The surface covered here belongs to the UPF0235 protein KDK74_05485 from Opitutaceae. It takes in one face of a helix, the loop that follows it and the end of the chain, with basic side chains around a partly hydrophobic middle. The binder is a nanobody, numbered sequentially along its chain. All structures and binding effects described come from computation, not measurement.

Target sequence: MNSCLITIKAVPNAARSEIIGWMGDVLKVRLKAPPVDGKANAELCRFLAATLGLPKSAVTLATGGSSREKRVRIEDLTLDEVHRQITRP

Starting nanobody: QVQLQQSGGGLVQAGGSLRLSCAASGRTDDIIVMGWFRQAPGKEREFVGGIIWIVGRTTYADSVRGRFTISRDDAKATVYLQMNSLKPEDTAVYYCATDDEIMRGDPNLEDAIWGQGTQVTVSS

At the start, the binder's CDR1 and CDR2 loops lay Ile32, Val33 and Ile52 over the target helix, which presents Arg46, Phe47, Ala50 and Thr51. The binder's Asp29 and Asp30 pair with target Lys32, and its Asp100 with target Arg46. CDR2 also reaches target Gln85 and Ile86, while CDR3 meets target Pro55 and Lys56. Each variant is compared with the parent sequence, meaning the best design so far.

## Variant 1: V55N+R57Y

Per the model, V55N+R57Y probably lowers affinity sharply. In the parent's CDR2, Val55 rests against target Ile86, and Arg57 hydrogen-bonds to target Gln85 and the Thr51 backbone. The variant cannot be placed reliably, so its contacts are unknown. Making a hydrophobic contact polar could be costly, as could losing arginine's hydrogen-bond donors.

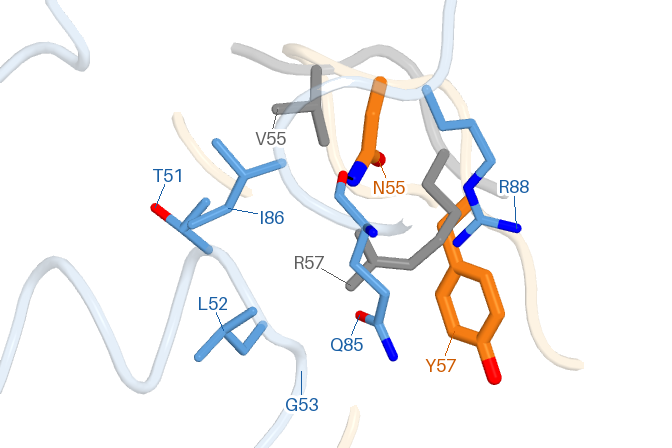
V55N+R57Y near target Thr51, Gln85 and Ile86, with old side chains gray, new ones orange and target residues blue. Each close-up shows one of several predicted models, with close polar atoms joined by dashes; the text goes by what most predictions agree on, which may be fewer bonds.

## Variant 2: D29R+D30N

The predicted change in binding for D29R+D30N is a large decrease. Both CDR1 aspartates form salt bridges with target Lys32 in the parent, and the variant finds no dependable binding position. A likely reason is that the lysine loses its acidic partners and faces a positive charge instead.

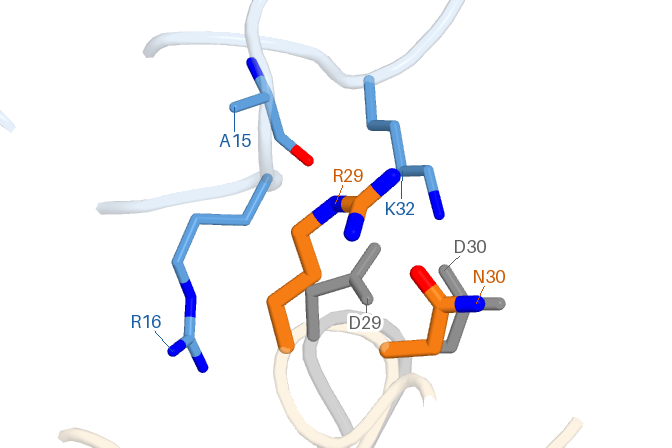
D29R+D30N, laid onto the parent's pose, near target Ala15, Arg16 and Lys32.

## Variant 3: E101Q

I'd call E101Q neutral for predicted binding. In CDR3, Glu101 hydrogen-bonds to the backbone of target Lys56, whereas glutamine bonds to that of target Leu54. Elsewhere, binder Ile54 gains contact with target Ile19, and binder Asp30 loses a backbone hydrogen bond to target Arg46. The charge at 101 seems dispensable, but the parent stays.

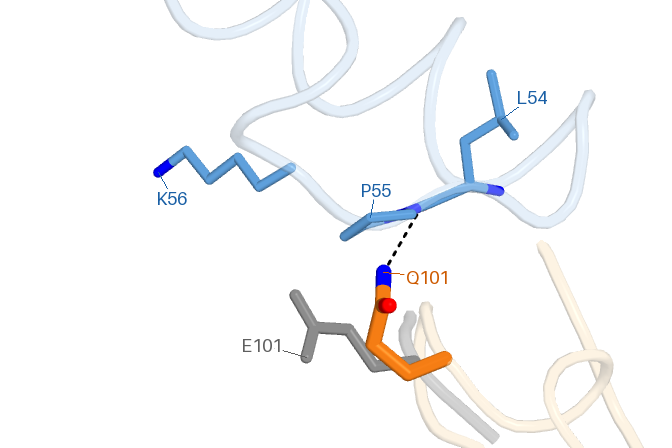
E101Q beside target Leu54, Pro55 and Lys56.

## Variant 4: I32V

Per the model, I32V probably leaves affinity about the same. This CDR1 isoleucine touches target Arg46, Phe47 and Ala50. Valine, a carbon shorter, gives up Arg46 but keeps the hydrophobic partners, which may be what matters here. The substitution is not carried forward.

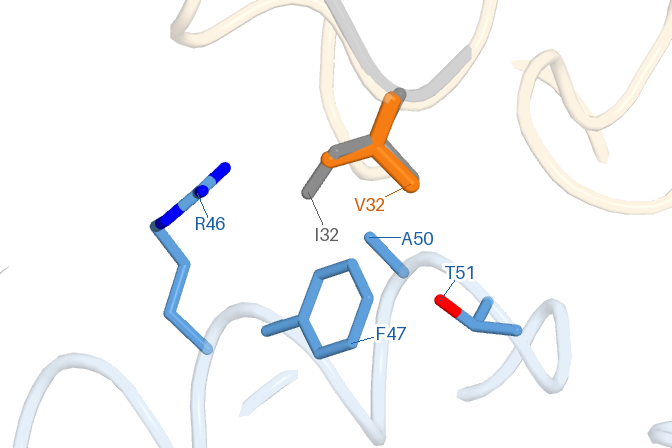
I32V against target Arg46, Phe47, Ala50 and Thr51.

## Variant 5: R27H+I52F

For R27H+I52F, the computed change in binding is a steep fall. Replacing CDR1 Arg27 should ease its repulsion with nearby target Lys32. CDR2 Ile52, however, sits directly against target Thr51, where a rigid ring may fit poorly. The model cannot settle on a complex, so that remains a guess.

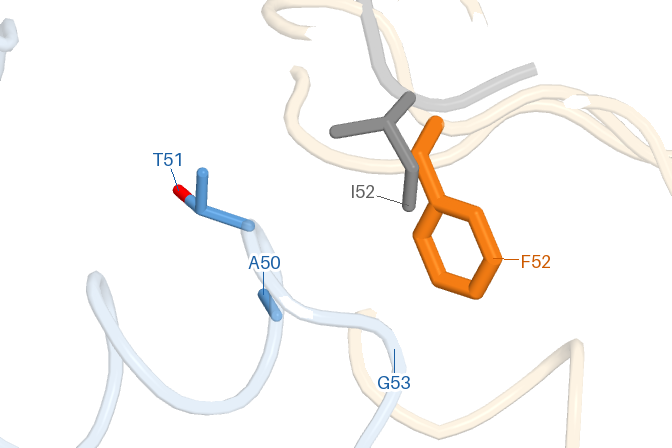
I52F near target Ala50, Thr51 and Gly53.

## Variant 6: D29E+D100E

I'd call D29E+D100E a heavy loser for predicted binding. In the parent, binder Asp29 pairs with target Lys32, and CDR3 Asp100 pairs with target Arg46 while touching Ala50. The variant keeps both charges yet has no trustworthy placement. Glutamate's extra methylene may push a carboxylate out of position at either site.

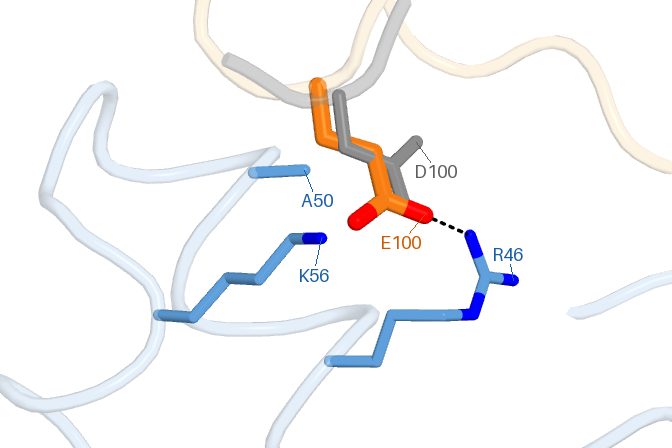
D100E near target Arg46, Ala50 and Lys56.

## Variant 7: E101Q+R104Q

Per the model, E101Q+R104Q probably boosts affinity. Binder Gln101 now hydrogen-bonds to the backbone of target Leu54 as well as Lys56, and lies against Pro55 and Lys56. Binder Gln104 keeps arginine's contact with target Pro55 and adds a hydrogen bond to the Gly53 backbone. Neutral amides, which both donate and accept hydrogen bonds, appear to suit this exposed backbone.

Since E101Q alone was neutral, the gain probably needs R104Q, by itself or in partnership. It comes even though binder Asp30 and Ile32 lose their contacts with target Arg46, and binder Arg72 approaches the like-charged target Arg88. This variant becomes the parent sequence.

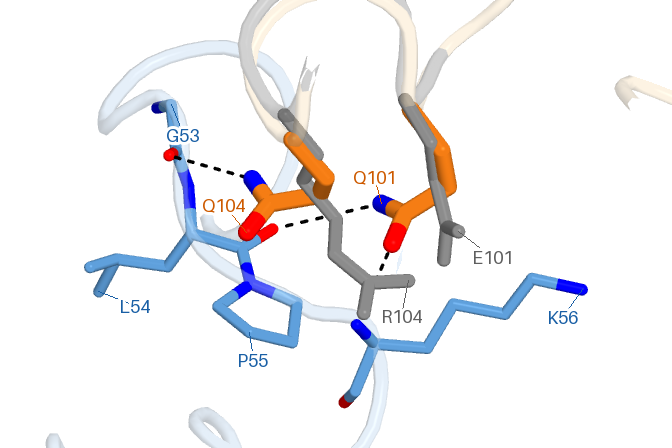
E101Q+R104Q along target Gly53, Leu54, Pro55 and Lys56.

## Variant 8: I54T+D100E

The modelled change in binding for I54T+D100E is a large drop. In CDR2, Ile54 leans on target Phe47 and Thr51; threonine keeps the first contact and hydrogen-bonds to Thr51. Binder Glu100 retains aspartate's salt bridge to target Arg46 and its contact with Ala50. These contacts do not explain the loss, although D100E has now appeared in two poor variants.

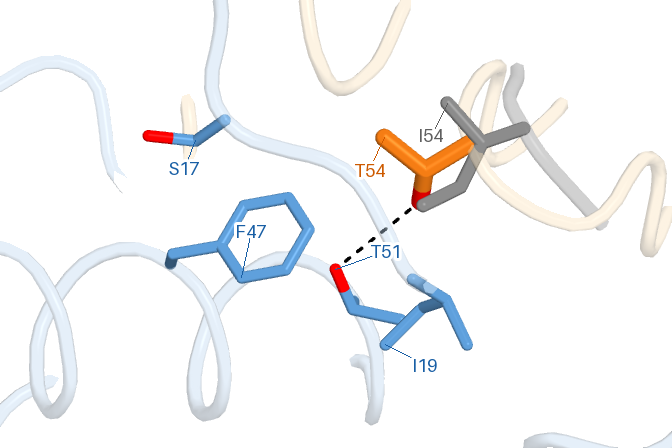
I54T near target Ser17, Ile19, Phe47 and Thr51.

## Variant 9: V33L+D100S

I'd rate V33L+D100S a major loser for modelled binding. The parent's Val33, in CDR1, and Asp100 both touch target Ala50, and the variant yields no convincing complex. Serine cannot form the salt bridge to target Arg46, and leucine may crowd the helix. Either could be responsible.

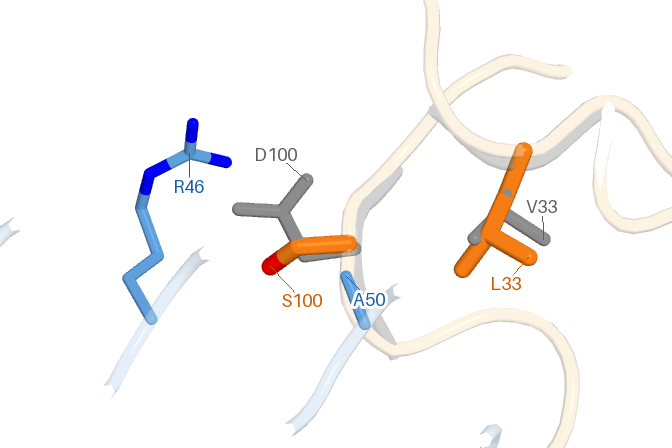
V33L+D100S near target Arg46 and Ala50.

## Variant 10: V55Y

Per the model, V55Y probably raises affinity. The binder's valine touches target Ile86 and Arg88, and tyrosine extends this to Thr51 and Thr87. Its broad ring seems to span the gap between the helix and the end of the target chain. Binder Ile54 leaves target Phe47 and Thr51, while binder Ile32 picks up Thr51 and binder Arg72 is no longer close to target Arg88. As the only substitution, V55Y earns the credit and joins the parent sequence.

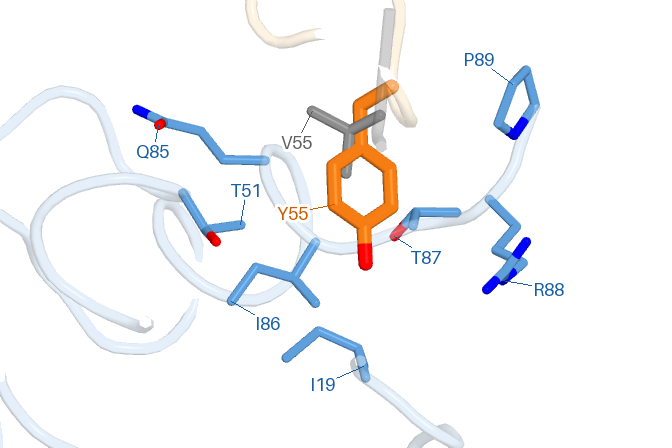
V55Y among target Thr51, Ile86, Thr87 and Arg88.

## Variant 11: D30Q+Q104F

For D30Q+Q104F, the predicted change in binding is a sharp decrease, and the variant's placement is too uncertain to read contacts from. Glutamine cannot keep binder Asp30's salt bridge to target Lys32. Phenylalanine might still cover target Leu54 and Pro55, but its side chain cannot replace binder Gln104's hydrogen bond to the Gly53 backbone. Either loss may matter.

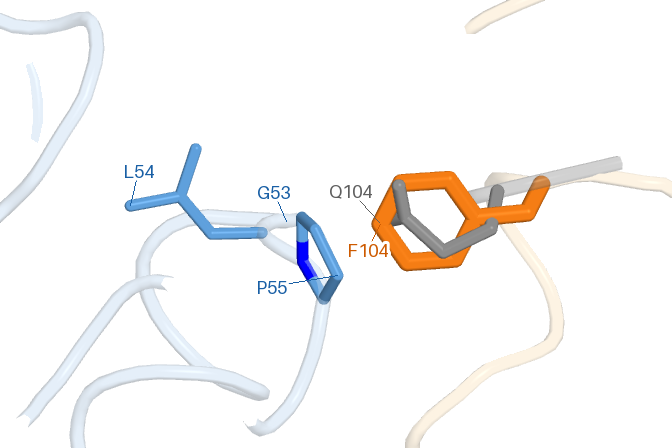
Q104F near target Gly53, Leu54 and Pro55.

## Variant 12: R27E+W53L

I'd call R27E+W53L a winner for predicted binding. Neither CDR1 position 27 nor CDR2 position 53 touches the target consistently, before or after. Binder Tyr55 gains a hydrogen bond to the target Thr87 backbone but leaves Arg88, and binder Ile32 leaves target Thr51. The contacts offer little explanation. A more negative binder may suit the basic surface, or the loops may settle differently. Both substitutions enter the parent sequence.

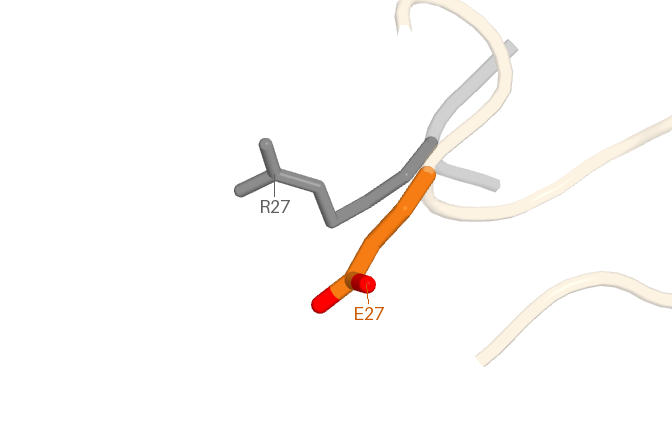
R27E, with no target residue close enough to be drawn.

## Variant 13: Y55R+Q104V

Per the model, Y55R+Q104V probably lowers affinity a great deal. Arginine at binder position 55 touches target Thr87 and bonds to the Ile86 backbone, but loses tyrosine's packing against Thr51 and Ile86 and its bond to Thr87. Binder Val104 still meets target Leu54 and Pro55, without the bond to Gly53. Each site seems to keep only part of what it offered.

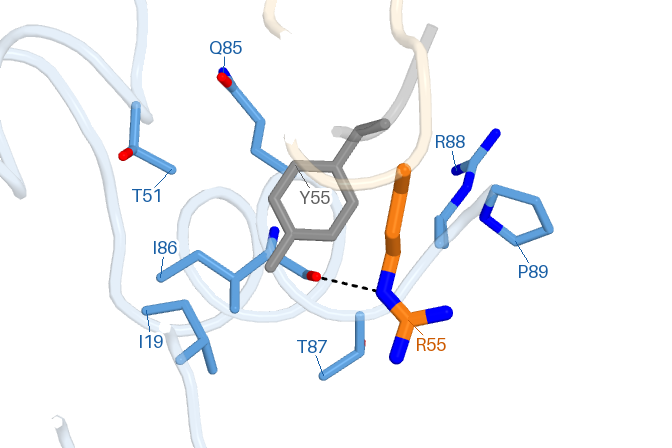
Y55R near target Thr51, Ile86, Thr87 and Arg88.

## Variant 14: D30N+I54T

The computed change in binding for D30N+I54T is a decrease. Binder Asn30 only grazes target Lys32 and Arg46, so the salt bridge to Lys32 is gone. Binder Ile54, which by now rests on target Pro89, gives way to a threonine touching Thr51, and binder Tyr55 loses its bond to target Thr87. Asparagine has nearly aspartate's shape, which suggests the charge matters, though I54T may share the blame.

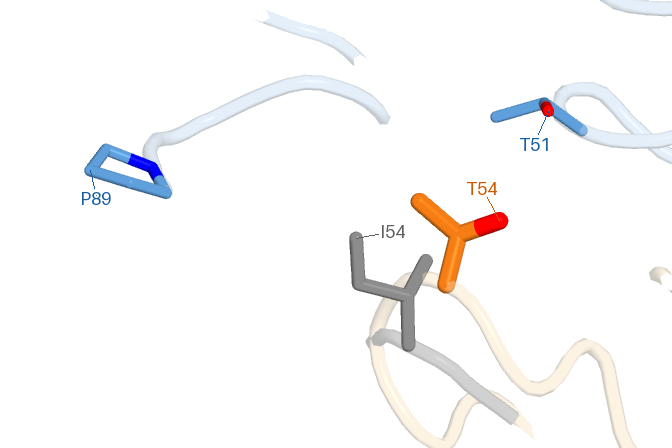
I54T near target Thr51 and Pro89.

## Variant 15: I52Q+R57L

I'd call I52Q+R57L a loser for predicted binding, by a wide margin. Binder Gln52 keeps isoleucine's contact with target Thr51 and adds a hydrogen bond to its backbone. Binder Leu57 merely brushes target Leu52, Gly53 and Gln85, where arginine lay against Gln85 and bonded to its backbone. The new bond may not repay that loss, or the cost of burying a polar group at 52.

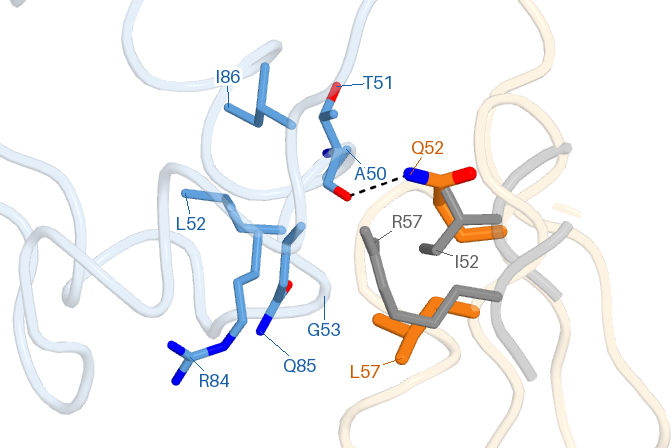
I52Q+R57L near target Thr51, Leu52, Gly53 and Gln85.

## Variant 16: Y55Q+R57I

Per the model, Y55Q+R57I probably weakens affinity severely. Binder Gln55 hydrogen-bonds to the backbone of target Thr51 and Gln85, but gives up tyrosine's packing and its bond to Thr87. Binder Ile57 still touches target Gln85, without arginine's hydrogen bond. New polar contacts apparently do not make up for losing both the ring and the arginine.

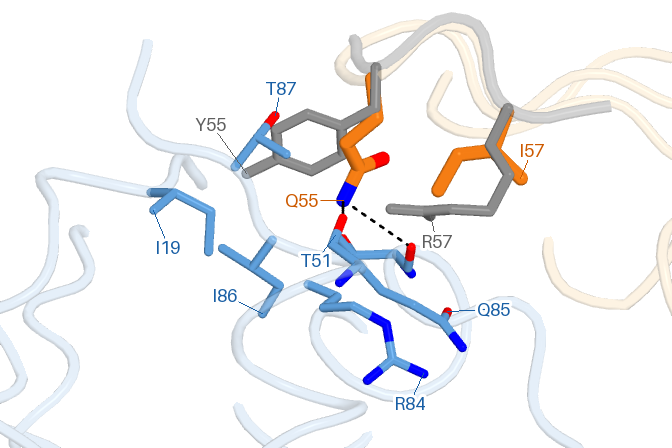
Y55Q+R57I near target Thr51, Gln85, Ile86 and Thr87.

## Variant 17: I52T+M103F

For I52T+M103F, the modelled change in binding is a large decrease. In the parent, binder Ile52 covers target Thr51 and CDR3 Met103 lies over target Gly53; the variant has no reliable position. Threonine offers less hydrophobic surface, and phenylalanine may adapt to the loop less readily than flexible methionine. Their effects cannot be separated.

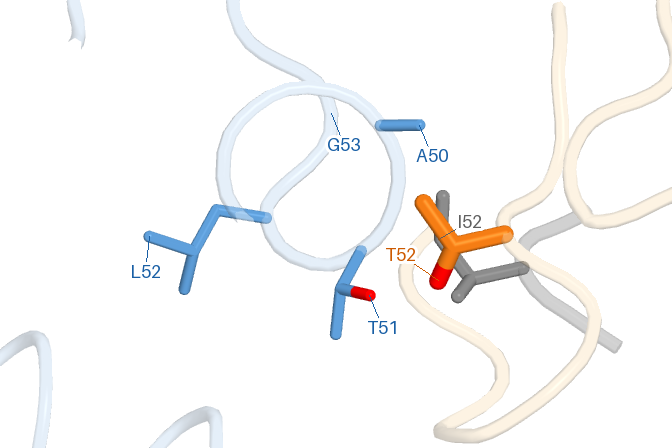
I52T near target Ala50, Thr51, Leu52 and Gly53.

## What the predictions favor

The best design is variant 12, which carries R27E+W53L+V55Y+E101Q+R104Q. It is predicted to bind far better than the starting nanobody, with a confidently modelled interface.

Final nanobody: QVQLQQSGGGLVQAGGSLRLSCAASGETDDIIVMGWFRQAPGKEREFVGGIILIYGRTTYADSVRGRFTISRDDAKATVYLQMNSLKPEDTAVYYCATDDQIMQGDPNLEDAIWGQGTQVTVSS

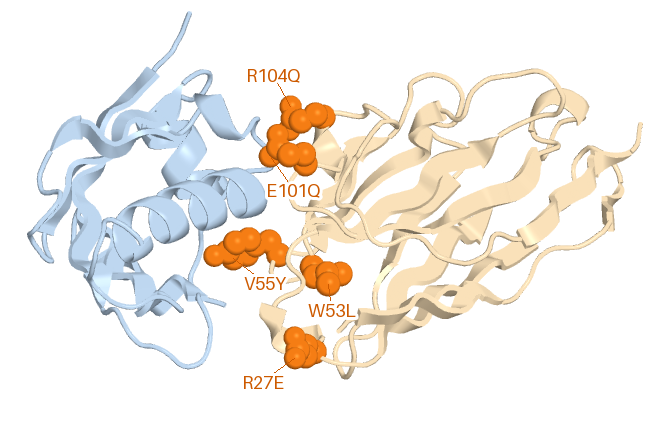
The final complex, with the target pale blue, the binder pale orange and side chains that differ from the start as orange spheres.

Over the target helix at Phe47, Ala50 and Thr51, the predictions favor branched aliphatic side chains at binder positions 32, 33 and 52, with valine tolerated at 32. On either side, they favor binder Asp30 for target Lys32 and binder Asp100 for target Arg46. Toward the end of the target chain, they favor binder Tyr55 across Thr51, Ile86 and Thr87, with binder Ile54 against Pro89 and binder Arg57 bonding to the Gln85 backbone. Along target Gly53 to Lys56, they favor glutamines at binder positions 101 and 104 to engage the backbone, alongside binder Met103.

The predictions argue against neutralizing binder Asp30, lengthening or neutralizing Asp100, replacing Ile52 or Arg57, putting threonine at 54, making 104 hydrophobic, or placing a nonaromatic polar residue at 55. Each of these was tried only alongside another substitution, so they are cautions rather than isolated effects.